Designing a minibinder against an Endozoicomonas tail protein

The target is a tail protein from Endozoicomonas: MKLLQGLSAHLLGKSRLKRENFHALADKGELTLTGKHLGNGIELARFKYDGVIQIERYPGDAFEIMAQVMGWLSEHDTDREHLELAEPEINIDLNDRTTADIELVVEFDEPIQLIPDPEGSISAYGQQWRVDTVPIDIAEELDDMEGITDGGIG

The starting minibinder is: DNDDYFSFYGPLEKMTKEQLYRALRIYLLQLKRLMKKFKENGGKMTEKEFEKFIHSAEMIVEILKVLEKKSQ

Backbone model:
Amino acid sequence: MKLLQGLSAHLLGKSRLKRENFHALADKGELTLTGKHLGNGIELARFKYDGVIQIERYPGDAFEIMAQVMGWLSEHDTDREHLELAEPEINIDLNDRTTADIELVVEFDEPIQLIPDPEGSISAYGQQWRVDTVPIDIAEELDDMEGITDGGIG
Amino acid sequence: DNDDYFSFYGPLEKMTKEQLYRALRIYLLQLKRLMKKFKENGGKMTEKEFEKFIHSAEMIVEILKVLEKKSQ
Repeated sequence: MKLLQGLSAHLLGKSRLKRENFHALADKGELTLTGKHLGNGIELARFKYDGVIQIERYPGDAFEIMAQVMGWLSEHDTDREHLELAEPEINIDLNDRTTADIELVVEFDEPIQLIPDPEGSISAYGQQWRVDTVPIDIAEELDDMEGITDGGIG
Repeated sequence: DNDDYFSFYGPLEKMTKEQLYRALRIYLLQLKRLMKKFKENGGKMTEKEFEKFIHSAEMIVEILKVLEKKSQ
């Protein structure tokens, strides 16, 4: 749930939210086995879930929260359109003249990625792995001298 | 790793009482909002709203069952 955690941290750091009035959970989680080769590792599975956020008695403009959510998603969850995820849902209830209750429901789809690790706790495809983010080739690195490329997914 | 604003994921039985109360609050707030919309919409509910209502109610029941067990 890196995306839900990241969005939550962003909102708590950038808005007039009180932590006691902020609640989040991952709901309706589904795992799909993929076994996709990524070069430097594999994608074992996709985890799809609804990130549910409830904000009580927000003292500011709810449009501020909407903008913060959409801005963060545009920068940190760039695959949403490709993955055909549902548009974020927002519901706003005015409690009184000064505060609002806000519900956010944001669908997320996150990879579970594995890197070869002989001491790793994950057994799959005849070898050991650890859960980690698979590195992307970086133009400034001169080589990738990992001896694991021959033992990849067969 | 920062549990002040963490989502909860996993079997309800493995959650702490604190986590269970926070989850319970989320579903109760969801029901409160749906009931308000239901009244405002003249007693009408979309299929999506109905499914959300049923899901929230079911989760509340299961959370309360787990909380009862942890109190024994």

All structures and binding outcomes here come from computation, not from measurement.

What does N2Q+D4E+L29V do to the starting binder? It is predicted to strengthen binding, and the variant becomes the incumbent, the design that later changes build on and are compared with. In the binder's opening loop, E4 keeps the salt bridge to target R19 and, being longer, also rests against it. On the first helix, V29 stays against target Q54 but leaves E56. Binder I26 gains a backbone hydrogen bond to target Q54, while binder K52 loses its salt bridge to target E103. Position 2 makes no lasting contact, and no single change can take the credit.

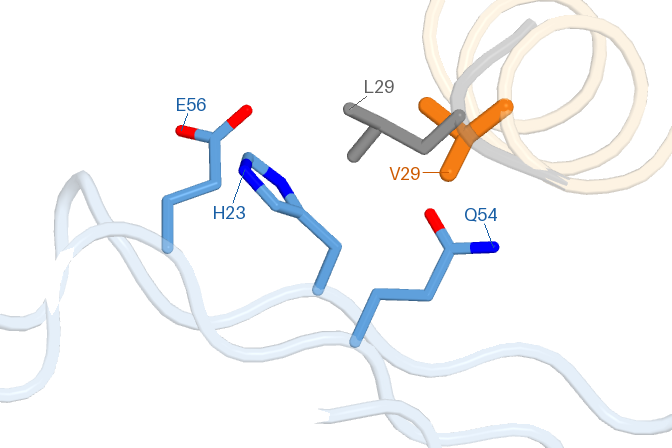
Binder change L29V near target H23, Q54 and E56, with the old side chain gray, the new one orange and target residues blue. These views use one predicted model apiece and draw its polar contacts as dashes; the discussion ignores those that don't recur across predictions.

How does R33M, on the binder's first helix, fare? Predicted binding is about the same, so the incumbent stays. Methionine gives up the salt bridges to target D93 and E103 but still lies against N91 and E103. New packing by binder Y5, Q30 and K36 may offset the lost charge pairs.

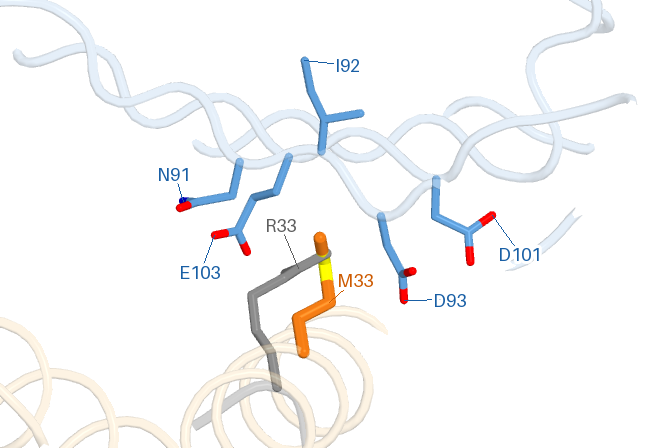
Binder change R33M beside target N91, D93 and E103.

What comes of S7V+V29N+K52R? This variant is expected to be a stronger binder and becomes the incumbent. The amide of binder N29 hydrogen bonds to target Q54 and E56, which a valine side chain cannot do, and binder R52 preserves the salt bridge to target E89. Binder V7 only grazes target A24 to A26, where serine made backbone hydrogen bonds. A better polar match at position 29 is a plausible reason for the gain, though that change is not tested alone.

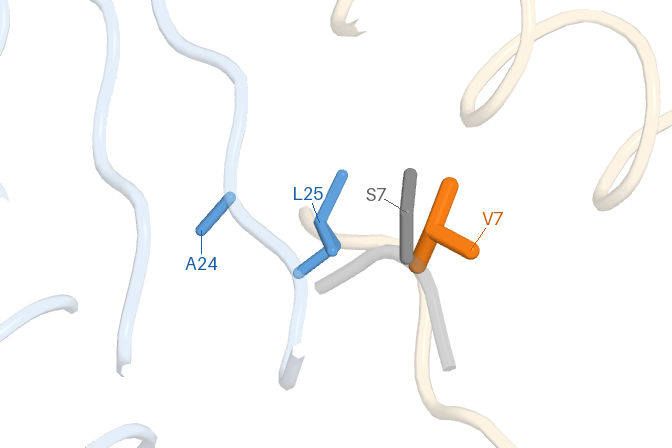
Binder change S7V next to target A24 and L25.

How does the binder respond to Y9L+I26V+H55L? The changes are predicted to weaken binding greatly and are dropped. In the incumbent, I26 nestles against target H23, A24, L25 and Q54, H55 hydrogen bonds to target D27, and Y9 brushes target M1 and A26. The variant cannot be placed reliably on the target. Reduced packing and a missing hydrogen bond could both contribute, but the three effects cannot be separated.

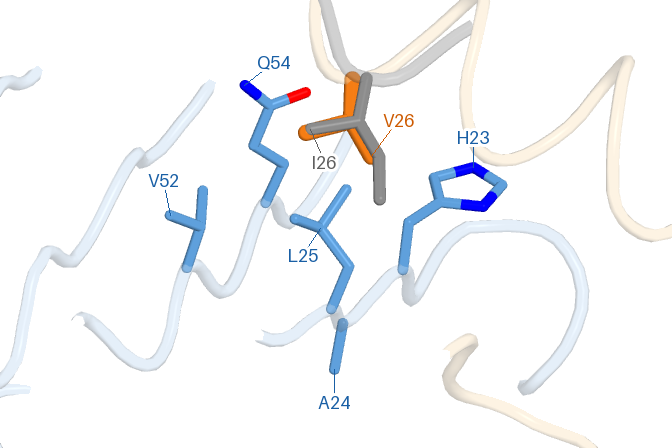
Binder change I26V among target H23, A24, L25 and Q54.

What about V7A in the binder's loop? It leaves predicted binding essentially unchanged and is not kept. Valine's light contact with target A24 to A26 gives way to alanine packing against target L4, which suggests that the branched side chain is dispensable.

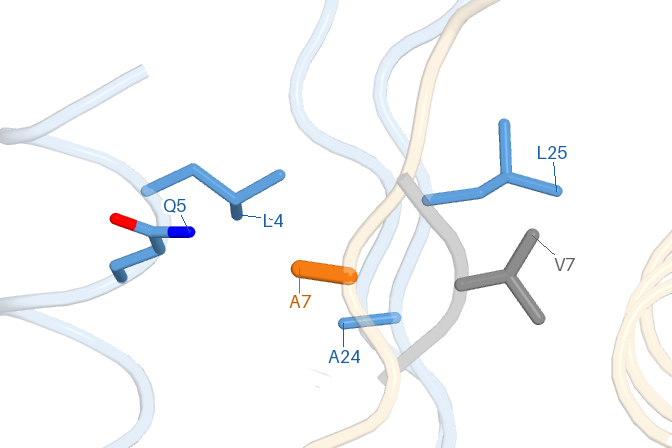
Binder change V7A with target L4, Q5, A24 and L25.

What happens with Q30N on the first helix? The variant is expected to be a much weaker binder, and the incumbent stands. Binder Q30 only skims target V52, Q54 and E103, and asparagine, the same amide on a chain one carbon shorter, still skims the latter two. So small a shift in contacts does not explain so large a loss.

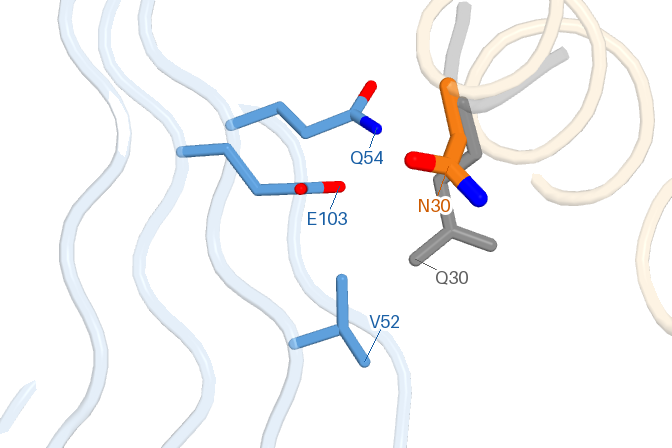
Binder change Q30N facing target V52, Q54 and E103.

Where does V7M leave the design? Binding is predicted to be much as before, so valine stays. Binder M7 settles against target A24 without evident benefit. With alanine and methionine both matching valine, this loop position appears to accept a range of sizes.

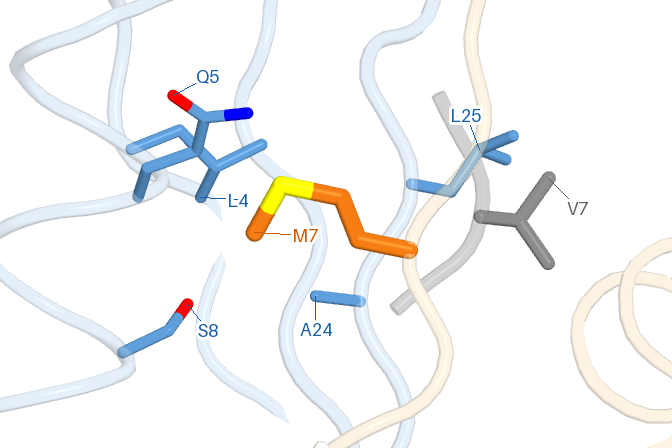
Binder change V7M near target L4, A24 and L25.

What is the effect of D3T? No real difference in binding is predicted, and the change is set aside. Neither residue at this position near the binder's N terminus holds a contact with the target, which probably explains why removing the charge matters little.

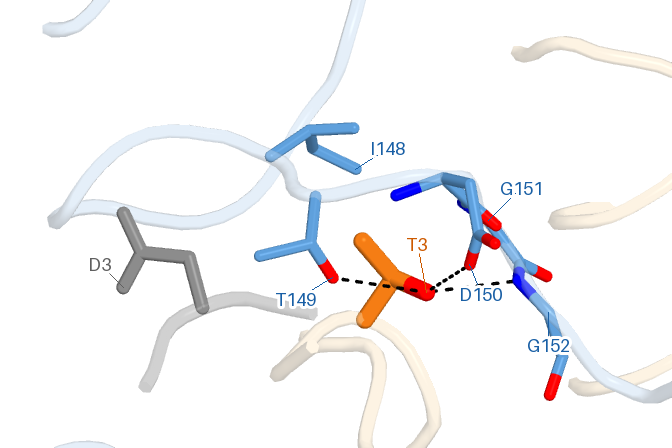
Binder change D3T with target I148 through G152, the old binder overlaid on the new pose.

How does F8M+Q30M+R33M compare with the incumbent? It is expected to bind about equally well and is not adopted. Binder M8 touches target M1 as lightly as phenylalanine does. On the first helix, M30 leans on target V52 and E103, while M33 spreads over target N91, D93, D101 and E103 at the cost of the salt bridge to E103. The added packing may simply balance that loss.

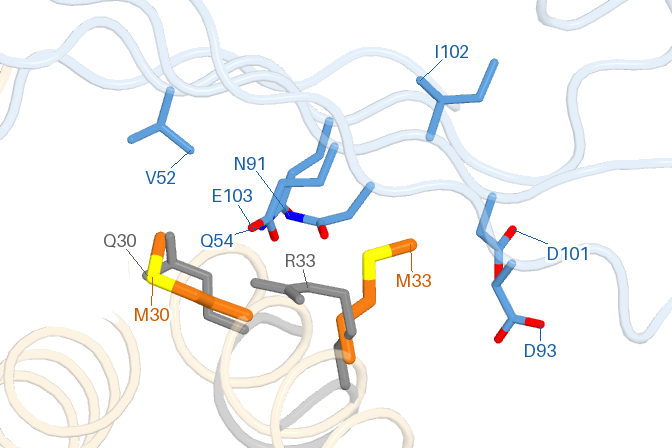
Binder changes R33M and Q30M against target V52, N91, D93, D101 and E103.

What follows from F6Q+K37E+K48Q? This set is predicted to weaken binding sharply and is discarded. In the incumbent, F6 and K37 lightly touch target A24 and N91, respectively, and K48 on the second helix forms a salt bridge with target E89. No dependable model of the new complex emerges. Removing two positive charges and adding a negative one may suit this acidic part of the target poorly, but losing the loop's phenyl ring could also matter.

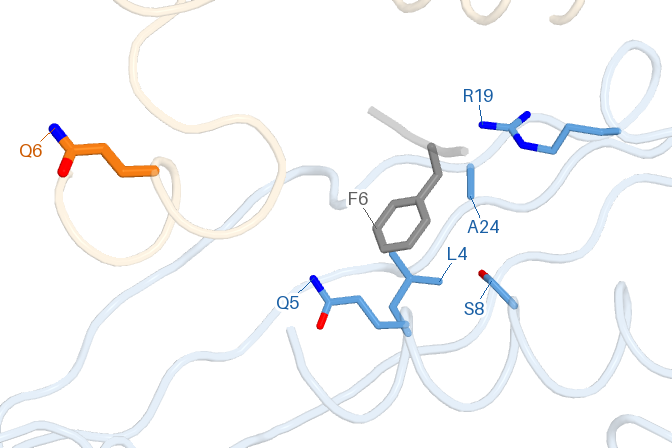
Binder change F6Q near target L4, Q5 and A24, the variant overlaid on the earlier design's pose.

And Y5I+Q30R+R52K? Predicted binding holds roughly level, leaving the incumbent in place. Binder Y5 lies against target S8, L12, R19 and F22 and hydrogen bonds to the backbone of target Q5, whereas isoleucine merely grazes Q5. Meanwhile binder R30 forms salt bridges with target D27 and E103, and binder K52 keeps the one with target E89. A gain on the helix may be cancelling a loss in the loop.

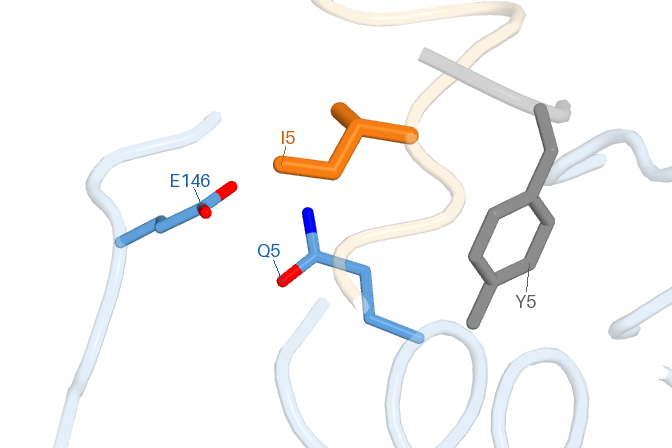
Binder change Y5I with target Q5 and E146, the old binder overlaid on the new pose.

What does R25N do on the first helix? It is predicted to weaken binding, so arginine is retained. Binder R25 packs against and hydrogen bonds to target H23 and pairs with the charge of target E56. The shorter, neutral asparagine hardly reaches either, and binder N29 loses its own hydrogen bond to E56. Disruption of this polar network is the likely cause.

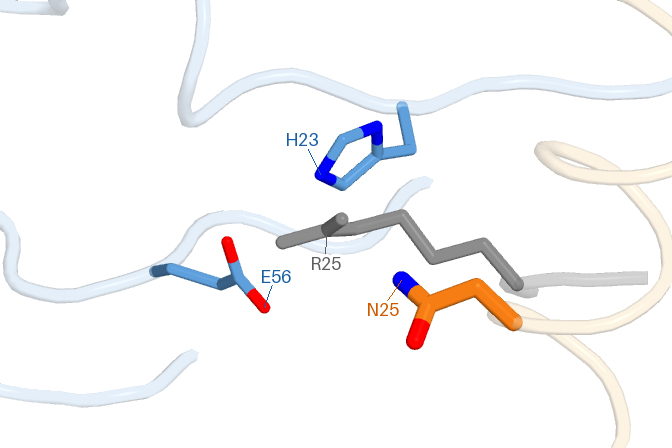
Binder change R25N beside target H23 and E56.

How does R22L+Y27L+Q30Y turn out? The variant is expected to be a far weaker binder and goes no further. Of these first-helix residues in the incumbent, R22 has no stable contact and Q30 only light ones, while Y27 rests on target L25 and D27 and hydrogen bonds to D27. The variant's placement is too uncertain to read contacts from. Losing the ring at position 27 and crowding position 30 are both possible causes.

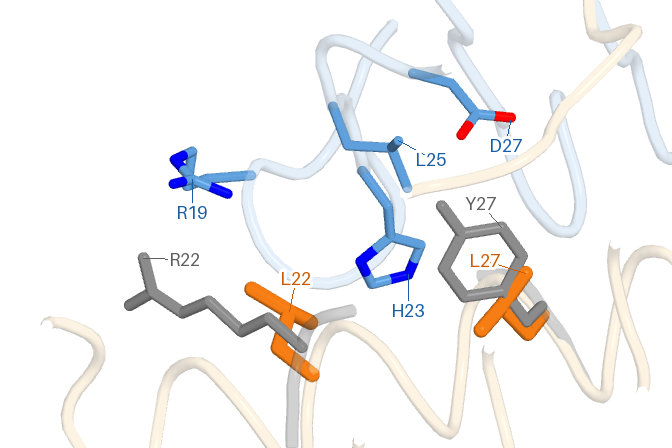
Binder changes R22L and Y27L with target R19, H23, L25 and D27, the variant overlaid on the earlier design's pose.

What if the binder carries R25D? A weaker binder is expected, and the incumbent remains. Aspartate loses the contacts with target H23 and sets a negative charge near target E56, and the hydrogen bond from binder N29 to E56 again disappears. Since neutral asparagine also does worse here, the loss of arginine's interactions seems a better common explanation than repulsion alone.

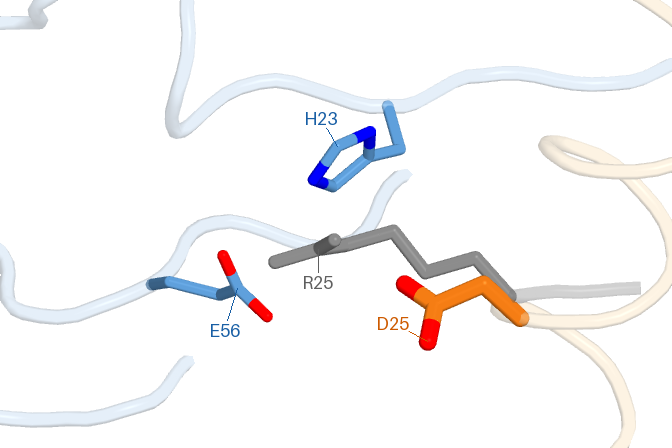
Binder change R25D beside target H23 and E56.

What results from Y5E+F6V+R33V? These changes are predicted to weaken binding severely, and none is kept. They remove two aromatic rings from the binder's loop, including the one lying against target S8, L12, R19 and F22, along with the salt bridge to target E103. No trustworthy bound arrangement is found. Other variants replace binder Y5 or R33 without a net penalty, so the cause may be the loss of F6, these particular replacements or their combination.

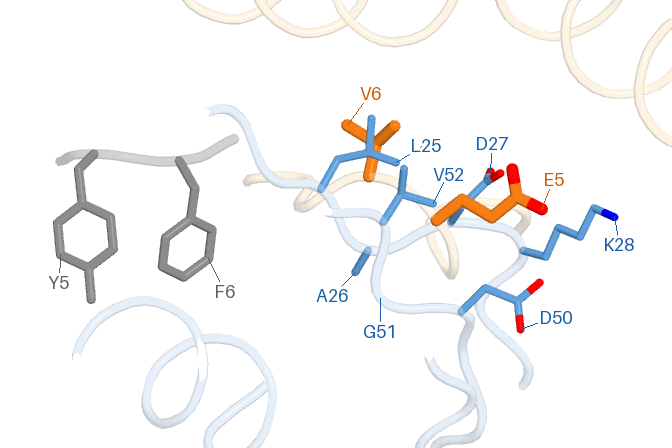
Binder changes Y5E and F6V with target L25, A26, D27 and K28, the variant overlaid on the earlier design's pose.

How does V7Y+R25N+Q30D perform? It is expected to be a much weaker binder, so the incumbent carries on. The model offers no reliable placement, and R25N is already unfavorable alone, giving up bonds to target H23 and E56. Binder D30 is as short as the poorly tolerated asparagine and could also repel target E103. The part played by tyrosine at position 7, beside target A24 to A26, is unknown.

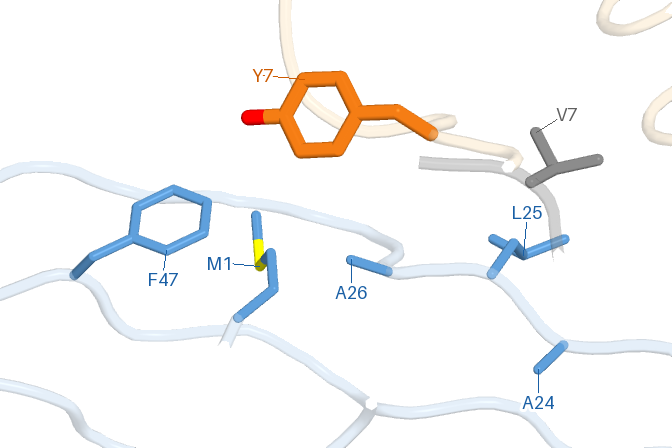
Binder change V7Y near target A24, L25 and A26, the variant overlaid on the earlier design's pose.

What does Q2A+Y27F+Q30L bring? The combination is predicted to weaken binding and is left behind. Binder F27 still sits on target L25 and D27 but lacks the hydroxyl that bonds to D27. Binder L30 packs against target V52, and position 2 still has no lasting contact. The links from binder N29 to target E56 and from binder K48 to target E89 also vanish, so the decline may reflect several lost polar interactions.

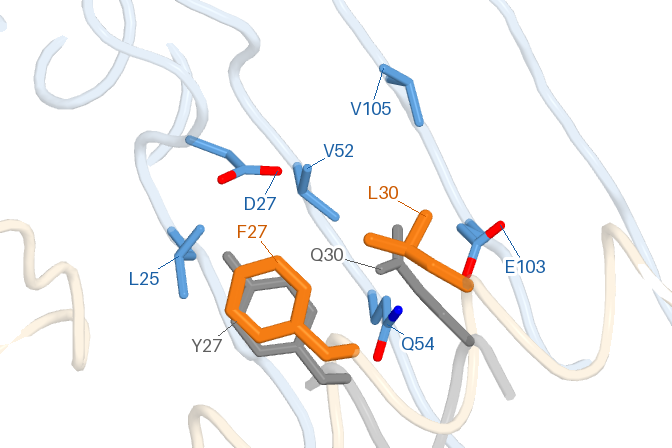
Binder changes Y27F and Q30L with target L25, D27, V52 and E103.

How does F8P in the binder's loop fare? It is predicted to strengthen binding greatly, and the variant becomes the incumbent. Proline packs against target M1, which phenylalanine only brushes. Its neighbors gain too: binder Y5 forms a backbone-to-backbone hydrogen bond with target A24, and binder F6 settles onto target M1 and L4. Proline restricts backbone rotation, so it may hold the loop in a shape that fits the target.

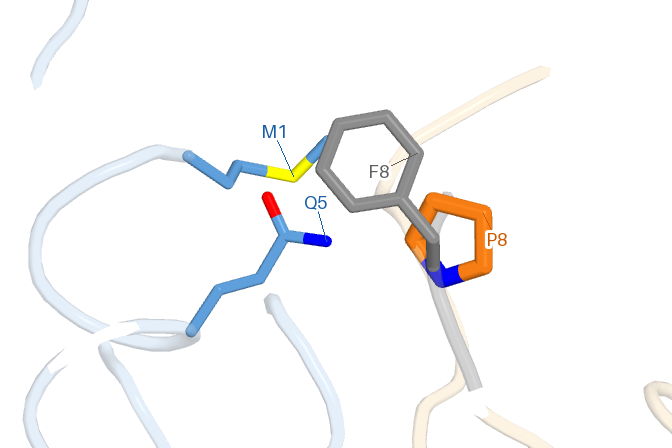
Binder change F8P next to target M1 and Q5.

The best design overall carries N2Q+D4E+S7V+F8P+L29N+K52R and is expected to be a far stronger binder than the starting one, with a confidently modelled interface. Its sequence is: DQDEYFVPYGPLEKMTKEQLYRALRIYLNQLKRLMKKFKENGGKMTEKEFERFIHSAEMIVEILKVLEKKSQ

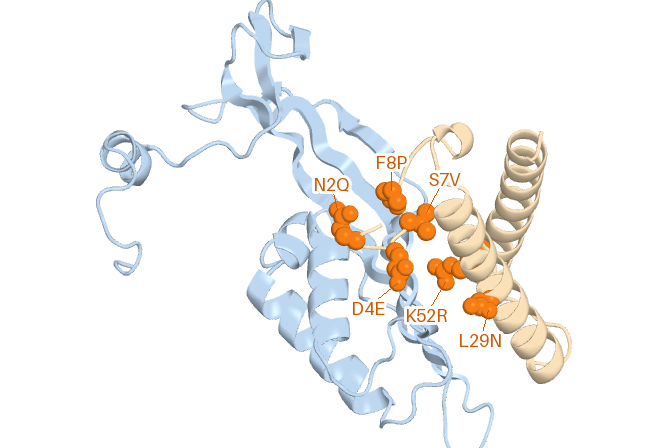
The whole final complex, with the target pale blue, the binder pale orange and side chains that differ from the start as orange spheres.

The predictions favor a binder whose loop pairs backbone to backbone with target A24 and A26, with proline at position 8, the only change to show a benefit on its own. Around it, the aromatic binder residues Y5, F6 and Y9 cover target M1, L4, L12, F22 and F47, although Y5 is replaceable in one combination. Binder position 7 accepts alanine, valine or methionine, and position 3 aspartate or threonine.

On the binder's first helix, the favored residues are a long, positive R25 for target H23 and E56, a hydrophobic I26 against target H23 to L25, Y27 with its hydroxyl for target D27, and a polar N29 for target Q54 and E56. Of these, only R25 is tested in isolation. Position 33 takes arginine or methionine against target N91 and E103. On the second helix, positive side chains at 48 and 52 meet target E89, and H55 hydrogen bonds to target D27.

The predictions argue against asparagine or aspartate at binder position 25 and against shortening Q30 to asparagine, whereas the longer methionine and arginine are tolerated at 30 in combinations. They also disfavor the combinations that replace binder F6, Y9 or Y27, though the other changes in those variants may share the blame.